Student: The target is a TetR/AcrR family transcriptional regulator from Bacillales: MSKGSLYHHFPNGKEELLIACLESLSDTITLDIESIFSHYPTTQESIVAMIDKIIKKYETEGTITGHTFTSIVSEMGSLSDAVRKACISLYTKIEAIYESKLVAEGVSIEKAKAKALMITATIEGGIMLCLTKKTSEPLIVIAQTFQKTS

The starting minibinder has 67 residues: MLEELKEAIERGDLEAVIEILKEARKTMDKKELRRMGERLADEFEDSDDPELRPIARVIDALMRSLQ

Structure prediction before any mutation:
């Protein structure tokens, strides 16, 4: 037995458990996005590939991993500041991936930050529409729109 | 393994949850993991505890993302 493996053990164990699970999911999502982005030379191509993967997962499984975070923020953000901050951290990491790729393409840091926010909001909104309408069409249209603006 | 995981979640036992998920990853294939995650989320869907439903949903998402 060792208490050393339980350093920061607090009475509110369910909150700590939820945060640990969110952090693990965040790492998985971030690694997946980084892997996709490493295969393409441009942010545009990377975003389209990422959206296509989300579409396929929705069509196969009937759900989308990113919706889990949106759902949790919606239900838990007012109940726990720590949970809200964990969710913010995920979005910050995702936006940093988009921003970094855009900067590498010559986009100024200020414009890259704005574009990263727009991309994040657009994909999140597309996911919400897919789940609400029970069809992948919103994300299909969004991917087509990204392709047209190149 | 599902009952053991449910009980660990209900008591907020982070170390037990980690160990159970590690064992599940070693001993279960992708289909089994997906089904366990779905059953977990379903069983907590009607929970009165506002923390249990989100936890089950995140663990379900984790099990599916291990593919």
């Amino acid at each position: 037995m060792s208490k050393g493996s339980l350093y920061h053990h607090f009475p509110n164990g369910k909150e700590e458990l939820l945060i640990a699970c969110l952090e693990s999911l965040s790492d998985t999502i971030t690694l997946d996005i980084e892997s996709i982005f490493s295969h393409y030379p441009t942010t545009q191509e990377s975003i389209v590939a990422m959206i296509d993967k989300i579409i396929k997962k929705y069509e196969t499984e009937g759900t989308i991993t990113g919706h889990t975070f949106t759902s949790i923020v919606s239900e838990m953000g007012s109940l726990s500041d720590a949970v809200r901050k964990a969710c913010i951290s995920l979005y910050t990491k995702i936006e940093a991936i988009y921003e970094s790729k855009l900067v590498a393409e010559g986009v100024s840091i200020e414009k890259a930050k704005a574009k990263a926010l727009m991309i994040t909001a657009t994909i999140e909104g597309g996911i919400m529409l897919c789940l609400t309408k029970k069809t992948s069409e919103p994300l299909i249209v969004i991917a087509q729109t990204f392709q047209k603006t190149s | 393994m599902l009952e053991e995981l449910k009980e660990a979640i209900e008591r907020g036992d982070l170390e037990a949850v980690i160990e159970i998920l590690k064992e599940a990853r070693k001993t279960m294939d992708k289909k089994e993991l997906r089904r366990m995650g779905e059953r977990l989320a379903d069983e907590f869907e009607d929970s009165d505890d506002p923390e249990l439903r989100p936890i089950a949903r995140v663990i379900d998402a984790l099990m599916r993302s291990l593919q």

Where do they meet?

Tutor: Mainly along the binder's fourth helix, which covers the target's hydrophobic Leu17, Leu18, Cys21, Leu25 and Ile72, with the target's Lys14 and Glu75 nearby. All structures and binding effects here are computed, not measured.

Student: Binder Leu52 touches target Lys14, Arg57 pairs with target Glu75, and Leu62 meets target Ser24 and Leu25. Does L52W/R57S/L62S tighten or loosen the modelled complex?

Tutor: It loosens it greatly, leaving no reliable pose. Losing a salt bridge and hydrophobic packing while adding bulk may be too much.

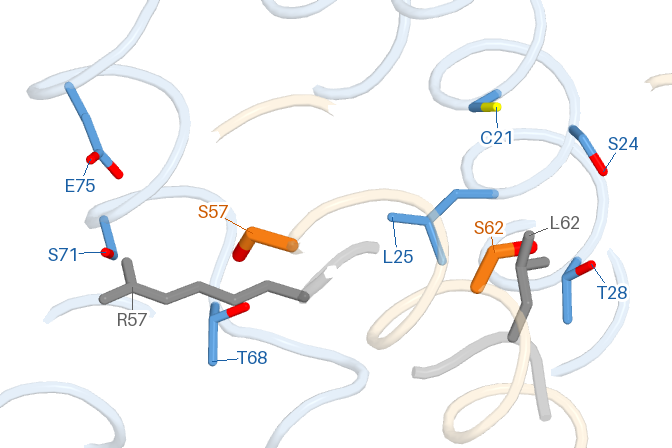
L62S and R57S (old side chains gray, new orange) near target Ser24, Leu25 and Glu75 (blue). Each close-up shows one of several predicted models, with close polar atoms joined by dashes; the discussion ignores those that don't recur across predictions.

Student: Binder Asp49 pairs with target Lys14, Val58 nestles among target Leu18, Cys21, Leu22 and Ile72, and Gln67 grazes target Glu61. Can D49E/V58Y/Q67R out-bind the baseline?

Tutor: No, it is predicted to fall far short, with no trustworthy placement. Tyrosine may overfill valine's niche.

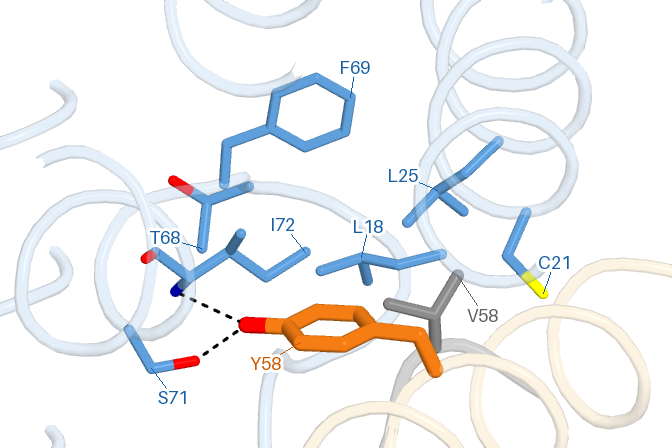
V58Y beside target Leu18, Cys21 and Ile72.

Student: Binder Leu14 and Val17 both touch target Leu17, and Leu14 also reaches target Glu16 and Ala20. Is L14I/V17E favourable?

Tutor: Strongly unfavourable in the model, and the docking becomes uncertain. Glutamate's charge probably suits a leucine neighbour poorly.

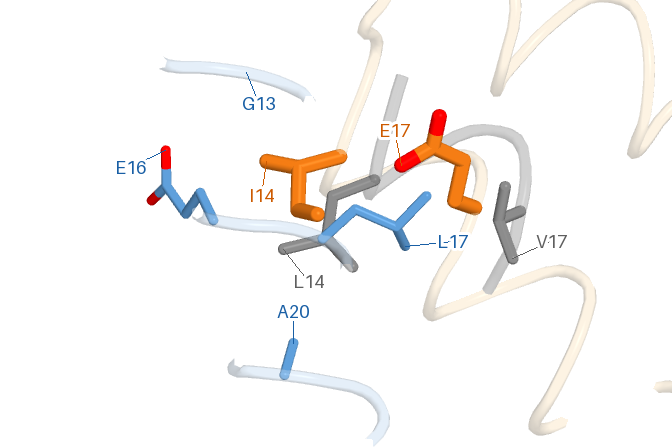
L14I and V17E near target Glu16, Leu17 and Ala20.

Student: L14Y/E15K changes that same binder leucine, plus Glu15, which has no steady contact. Does it weaken the interaction?

Tutor: Yes, predicted binding weakens and no clear pose emerges. The ring may fit badly, though the charge reversal could also matter.

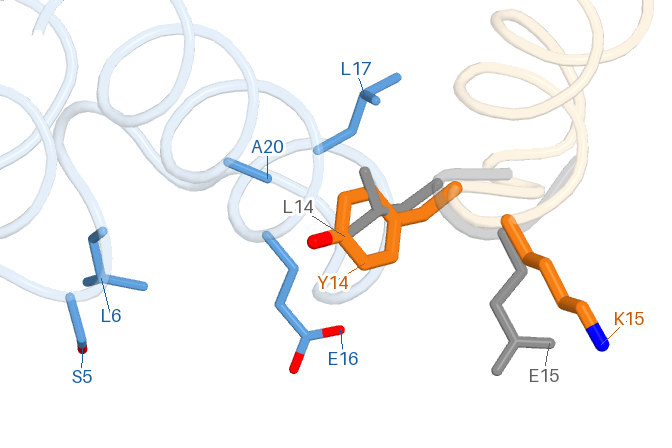
L14Y and E15K with target Glu16, Leu17 and Ala20.

Student: Does E15P/L62I tighten or loosen things, changing that free glutamate and the binder leucine on target Ser24 and Leu25?

Tutor: Neither; the modelled complex is about as strong. Pro15 makes no steady contact, while Ile62 meets target Cys21 and Leu25, apparently trading like for like.

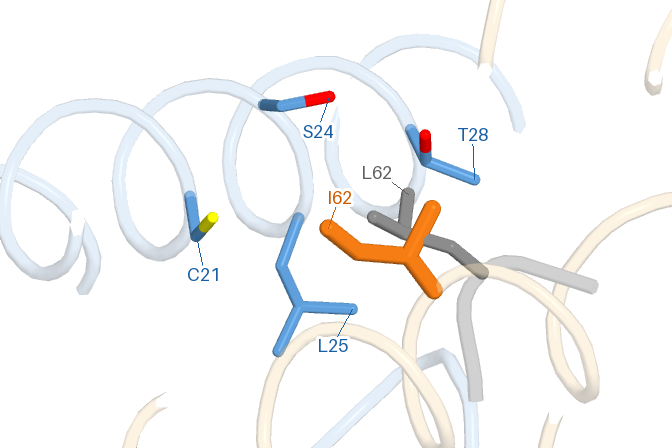
L62I among target Cys21, Ser24 and Leu25.

Student: E10K/L62I/S65N repeats that leucine swap. Binder Glu10 brushes target Lys14, and Ser65 brushes target Leu25, Thr28 and Lys57. Can it out-bind the baseline?

Tutor: Yes, by prediction, and it becomes the baseline. Lys10 makes a backbone hydrogen bond with target Lys14, Asn65 rests on target Leu25, and binder Arg57 gains target His67 and Ile72. Since L62I accompanied a tie earlier, the other mutations may matter more, but neither is isolated.

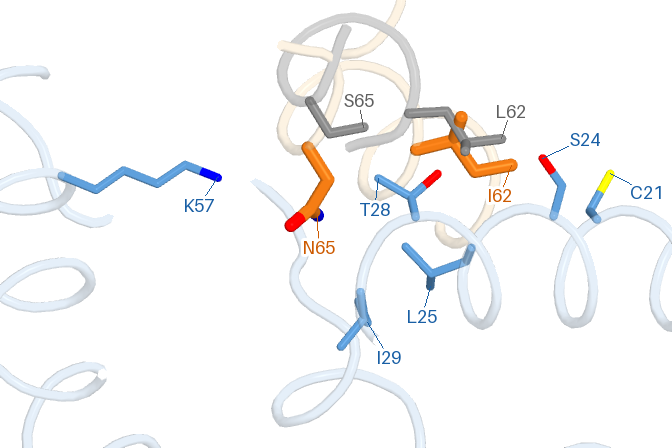
L62I and S65N near target Cys21, Leu25 and Thr28.

Student: Binder Ile55 lies against target Lys14, Leu17 and Leu18, and Ile59 against target Cys21. Is I55Y/I59M favourable?

Tutor: Very unfavourable; the model cannot place it reliably. Both positions may need isoleucine's particular shape.

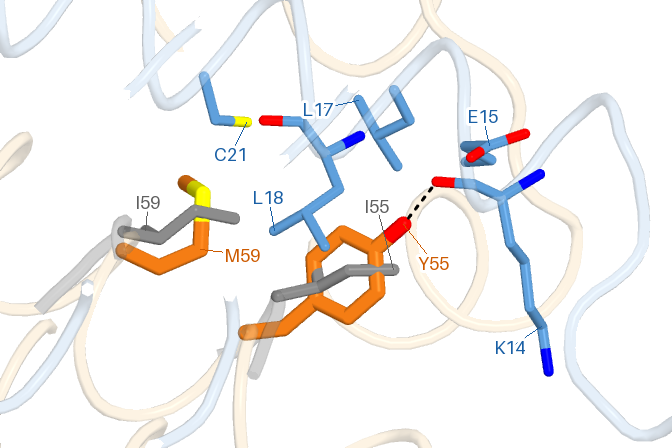
I55Y and I59M facing target Leu17, Leu18 and Cys21.

Student: Binder Val58 occupies its hydrophobic niche, and Asp60 hydrogen-bonds to target His67. Does V58P/D60E weaken binding?

Tutor: Yes, severely in the prediction, with no dependable pose. Proline lacks a backbone amide hydrogen and probably disrupts the main binding helix.

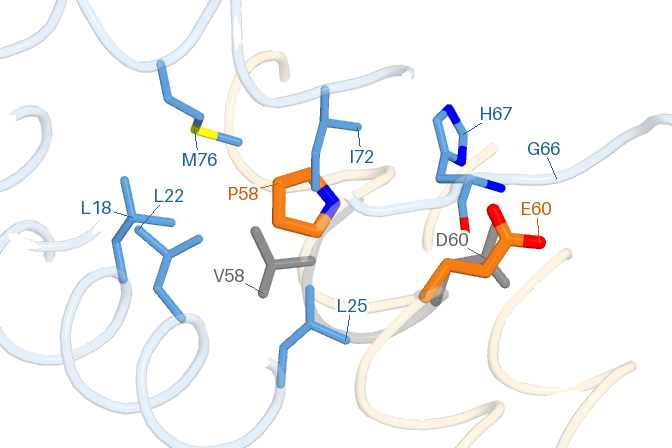
V58P and D60E, overlaid on the baseline pose, with target Leu18, Leu22 and His67.

Student: Binder Leu52 touches target Lys14, while Arg57 engages target His67, Ile72 and Glu75. Does L52I/R57T tighten or loosen the complex?

Tutor: The modelled complex loosens greatly and shifts. Ile52 keeps its contact, but Thr57 finds no steady partner and binder Asp60 leaves target His67. A small polar residue may serve this partly hydrophobic spot poorly.

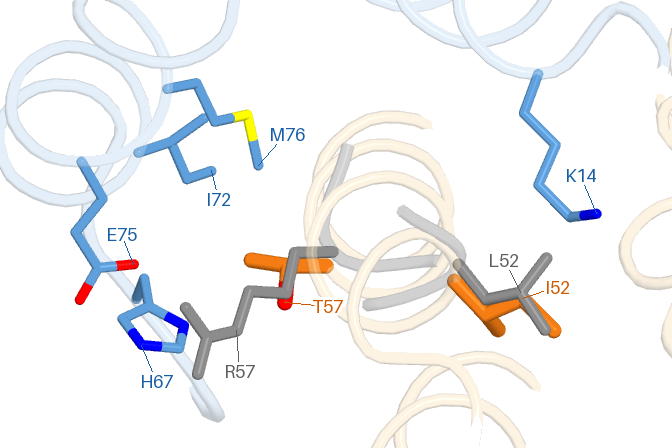
R57T and L52I with target Lys14, His67, Ile72 and Glu75.

Student: Binder Ala41 grazes target His67, and Ile62 covers target Cys21 and Leu25. Can A41R/I62V beat the baseline?

Tutor: No, it is predicted to fall short. Arg41 only skims target Thr65, Val62 loses target Leu25, and binder Arg57 loses target Ile72. Packing thins, but either mutation could be responsible.

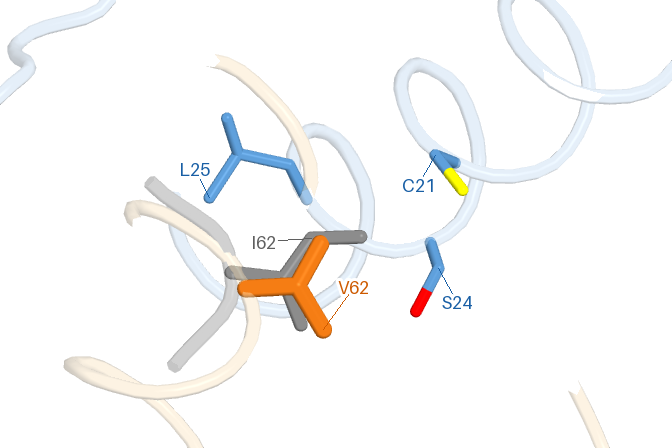
I62V near target Cys21, Ser24 and Leu25.

Student: Is L52Y/A61N favourable? Binder Leu52 meets target Lys14, and Ala61 sits against target Leu25 and Thr68.

Tutor: Highly unfavourable by computation, with no convincing arrangement. The ring may crowd the lysine, or the short polar asparagine may sit badly against leucine.

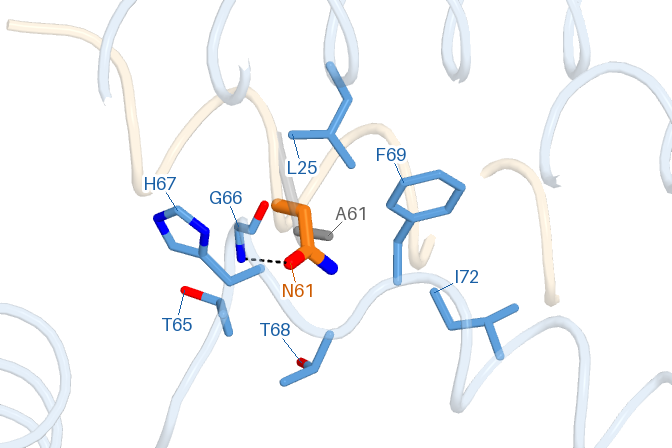
A61N beside target Leu25, Thr68 and Phe69.

Student: Binder Asp60 bonds to target His67, while Gln67 has no steady partner. Does D60N/Q67N weaken the interaction?

Tutor: Yes, in the model. Neither asparagine holds a contact, and binder Ala61 loses target Thr68. Removing the carboxylate probably loosens the hold on that loop.

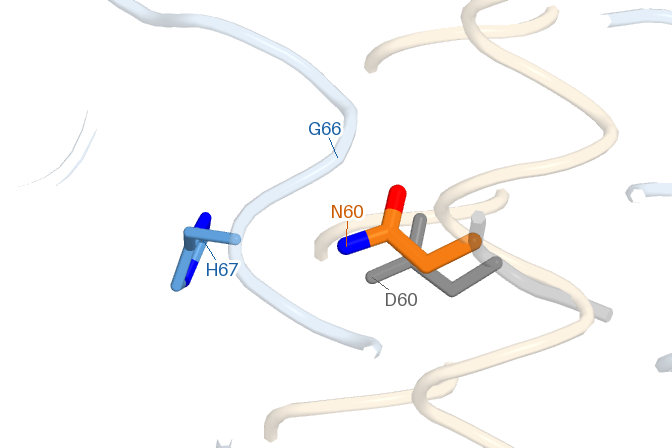
D60N next to target Gly66 and His67.

Student: Binder Ala61 touches target Leu25 and Thr68, and Arg64 bonds with target Lys57, Glu61 and Thr65. Does A61Y/R64E tighten or loosen the complex?

Tutor: The prediction is much looser, with the placement unresolved. Glu64 could repel target Glu61, and the rigid tyrosine may not fit.

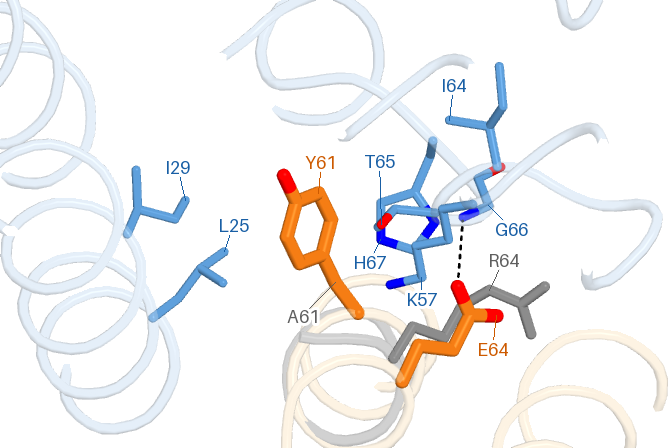
A61Y and R64E with target Leu25, Lys57 and Thr65.

Student: R57V/I62G replaces the binder arginine on target His67, Ile72 and Glu75, and the isoleucine on target Cys21 and Leu25. Can it out-bind the baseline?

Tutor: No, it roughly ties in the prediction. Val57 nestles against target His67, Ile72 and Met76, while Gly62 hardly reaches target Leu25. Binder Asp60 loses target His67, but Asp49 and Glu51 gain target Asn12. The new contacts may offset the losses, so neither the salt bridge nor bulk at 62 looks indispensable.

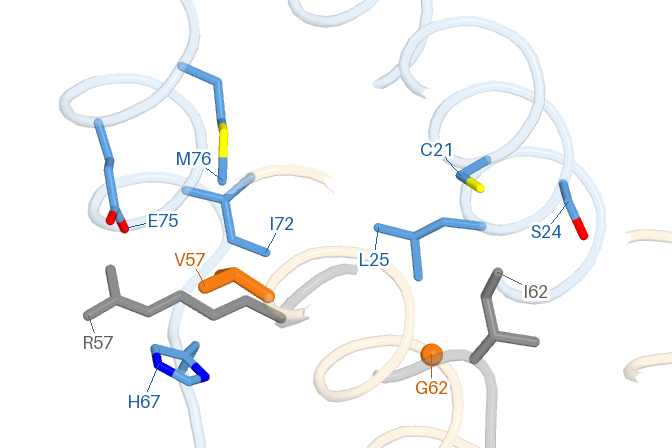
R57V and I62G with target Leu25, His67, Ile72 and Met76.

Student: Binder Ile9 skims target Lys14 and Leu17, while Ile55 and Ile59 cover the target's Leu17, Leu18 and Cys21 patch. Is I9Q/I55V/I59L favourable?

Tutor: Strongly unfavourable in the model, with no credible docking. Even conservative swaps may spoil this fit, though Gln9 could contribute.

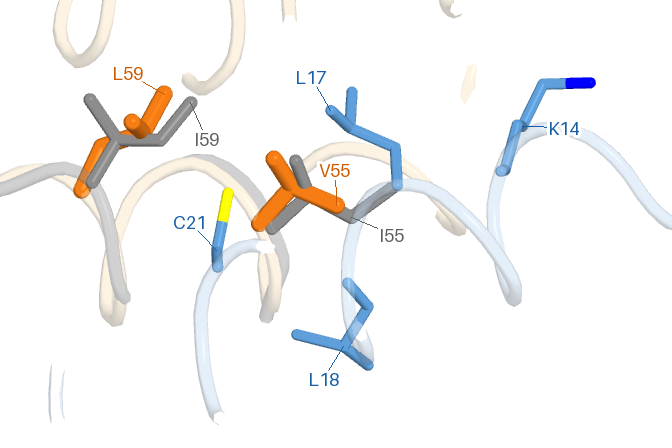
I55V and I59L facing target Leu17, Leu18 and Cys21.

Student: Binder Arg34 pairs with target Glu61, Glu51 touches target Pro11, and Asp60 holds target His67. Does R34F/E51D/D60V weaken binding?

Tutor: Yes, predicted binding drops sharply. Asp51 meets target Lys14, but Phe34 merely brushes target Thr63 and Val60 has no steady partner. Losing two polar anchors together is the likely cost.

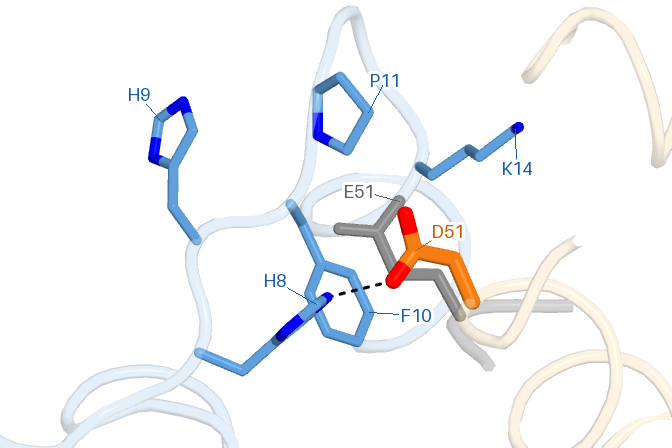
E51D near target Pro11 and Lys14.

Student: Does E51Y/A61K tighten or loosen the complex? Binder Glu51 touches target Pro11, and Ala61 touches target Leu25 and Thr68.

Tutor: It tightens the modelled complex greatly and becomes the baseline. Tyr51 spreads across target Lys14, Glu15, Leu18 and Leu79. Lys61 runs along target Leu25, Phe69 and Ile72 and hydrogen-bonds to target His67's backbone, which binder Asp60 releases. Binder Arg53 also pairs with target Glu75. The broad ring and long, flexible lysine probably cover more hydrophobic surface, though their shares are unknown.

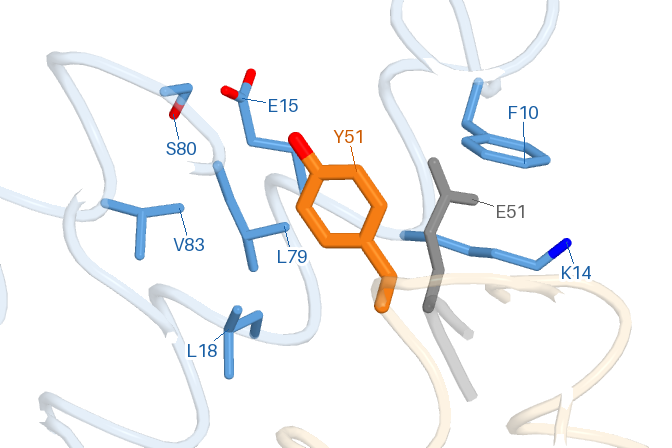
E51Y among target Lys14, Glu15, Leu18 and Leu79.

Student: Binder Asp49 pairs with target Lys14, Ile55 lies on target Lys14, Leu17 and Leu18, and Asn65 grazes target Thr28 and Lys57. Can D49E/I55M/N65D beat the baseline?

Tutor: No, it falls far short in the prediction, without a settled pose. Methionine may lack isoleucine's fit, or the longer acid may misalign the salt bridge.

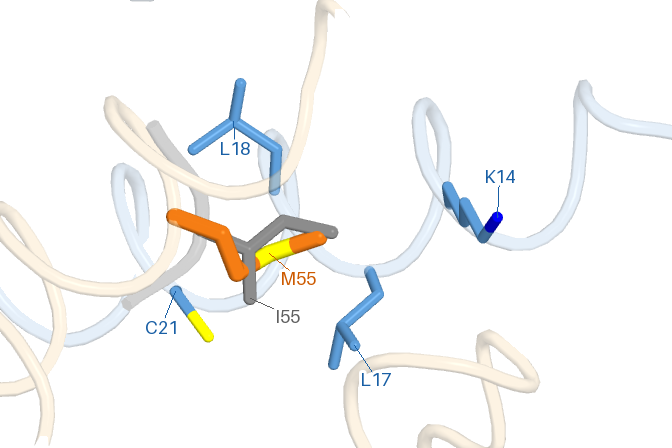
I55M beside target Lys14, Leu17 and Leu18.

Student: Binder Ile9 skims target Lys14 and Leu17, Leu14 touches target Leu17 and Ala20, and Asp48 has no steady contact. Is I9V/L14Q/D48E favourable?

Tutor: It looks neutral in the model, so the baseline stays. Val9 still skims, Glu48 stays free, and Gln14 keeps only target Ala20, while binder Glu38 gains a hydrogen bond to target Thr65. This edge apparently tolerates some polarity.

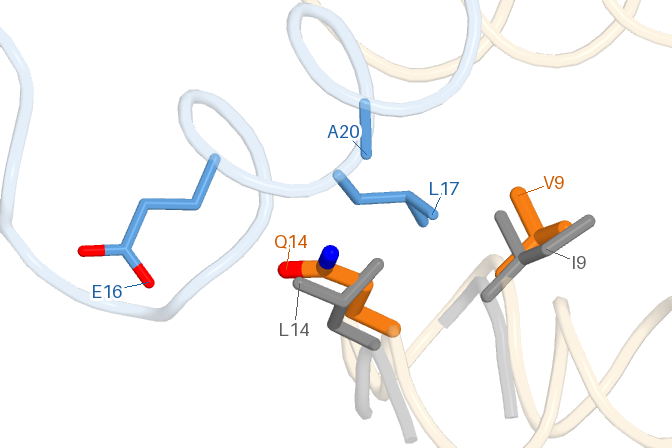
L14Q and I9V near target Glu16, Leu17 and Ala20.

Student: Which design is best overall?

Tutor: The one carrying E10K/E51Y/A61K/L62I/S65N, confidently placed and predicted to bind far better than the start: MLEELKEAIKRGDLEAVIEILKEARKTMDKKELRRMGERLADEFEDSDDPYLRPIARVIDKIMRNLQ

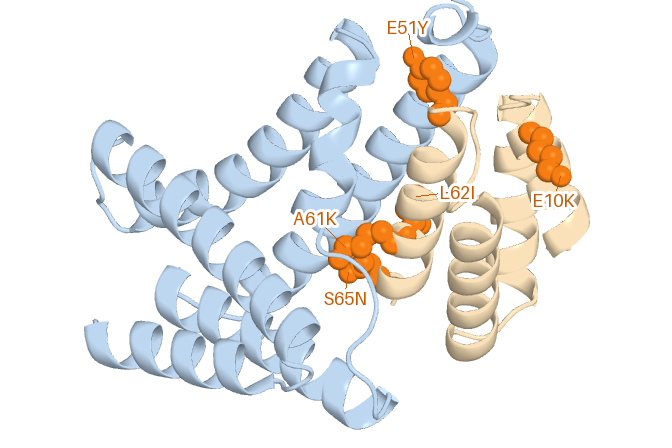
The final complex, with the target pale blue, the binder pale orange and mutated side chains as orange spheres.

Student: What does this target want from a binder?

Tutor: The predictions favor a helix with Ile55, Val58 and Ile59 fitted against target Leu17, Leu18, Cys21 and Leu22. Around that core, they favor an aromatic at binder position 51 reaching target Leu79, and a long, flexible lysine at 61 bonding to target His67's backbone. Position 57 seems to need nonpolar surface against target Ile72, from arginine's stem or valine, while 62 is more forgiving.

They also favor keeping the binder's polar anchors: Asp49 at target Lys14, Arg34 at target Glu61, Arg53 at target Glu75, and Arg64 at target Lys57 and Thr65. They argue against reshaping the core, replacing Leu52 or Asp60, placing serine or threonine at 57, or putting acids at 17 or 64. Because the mutations come in groups, these single-position lessons remain inferences.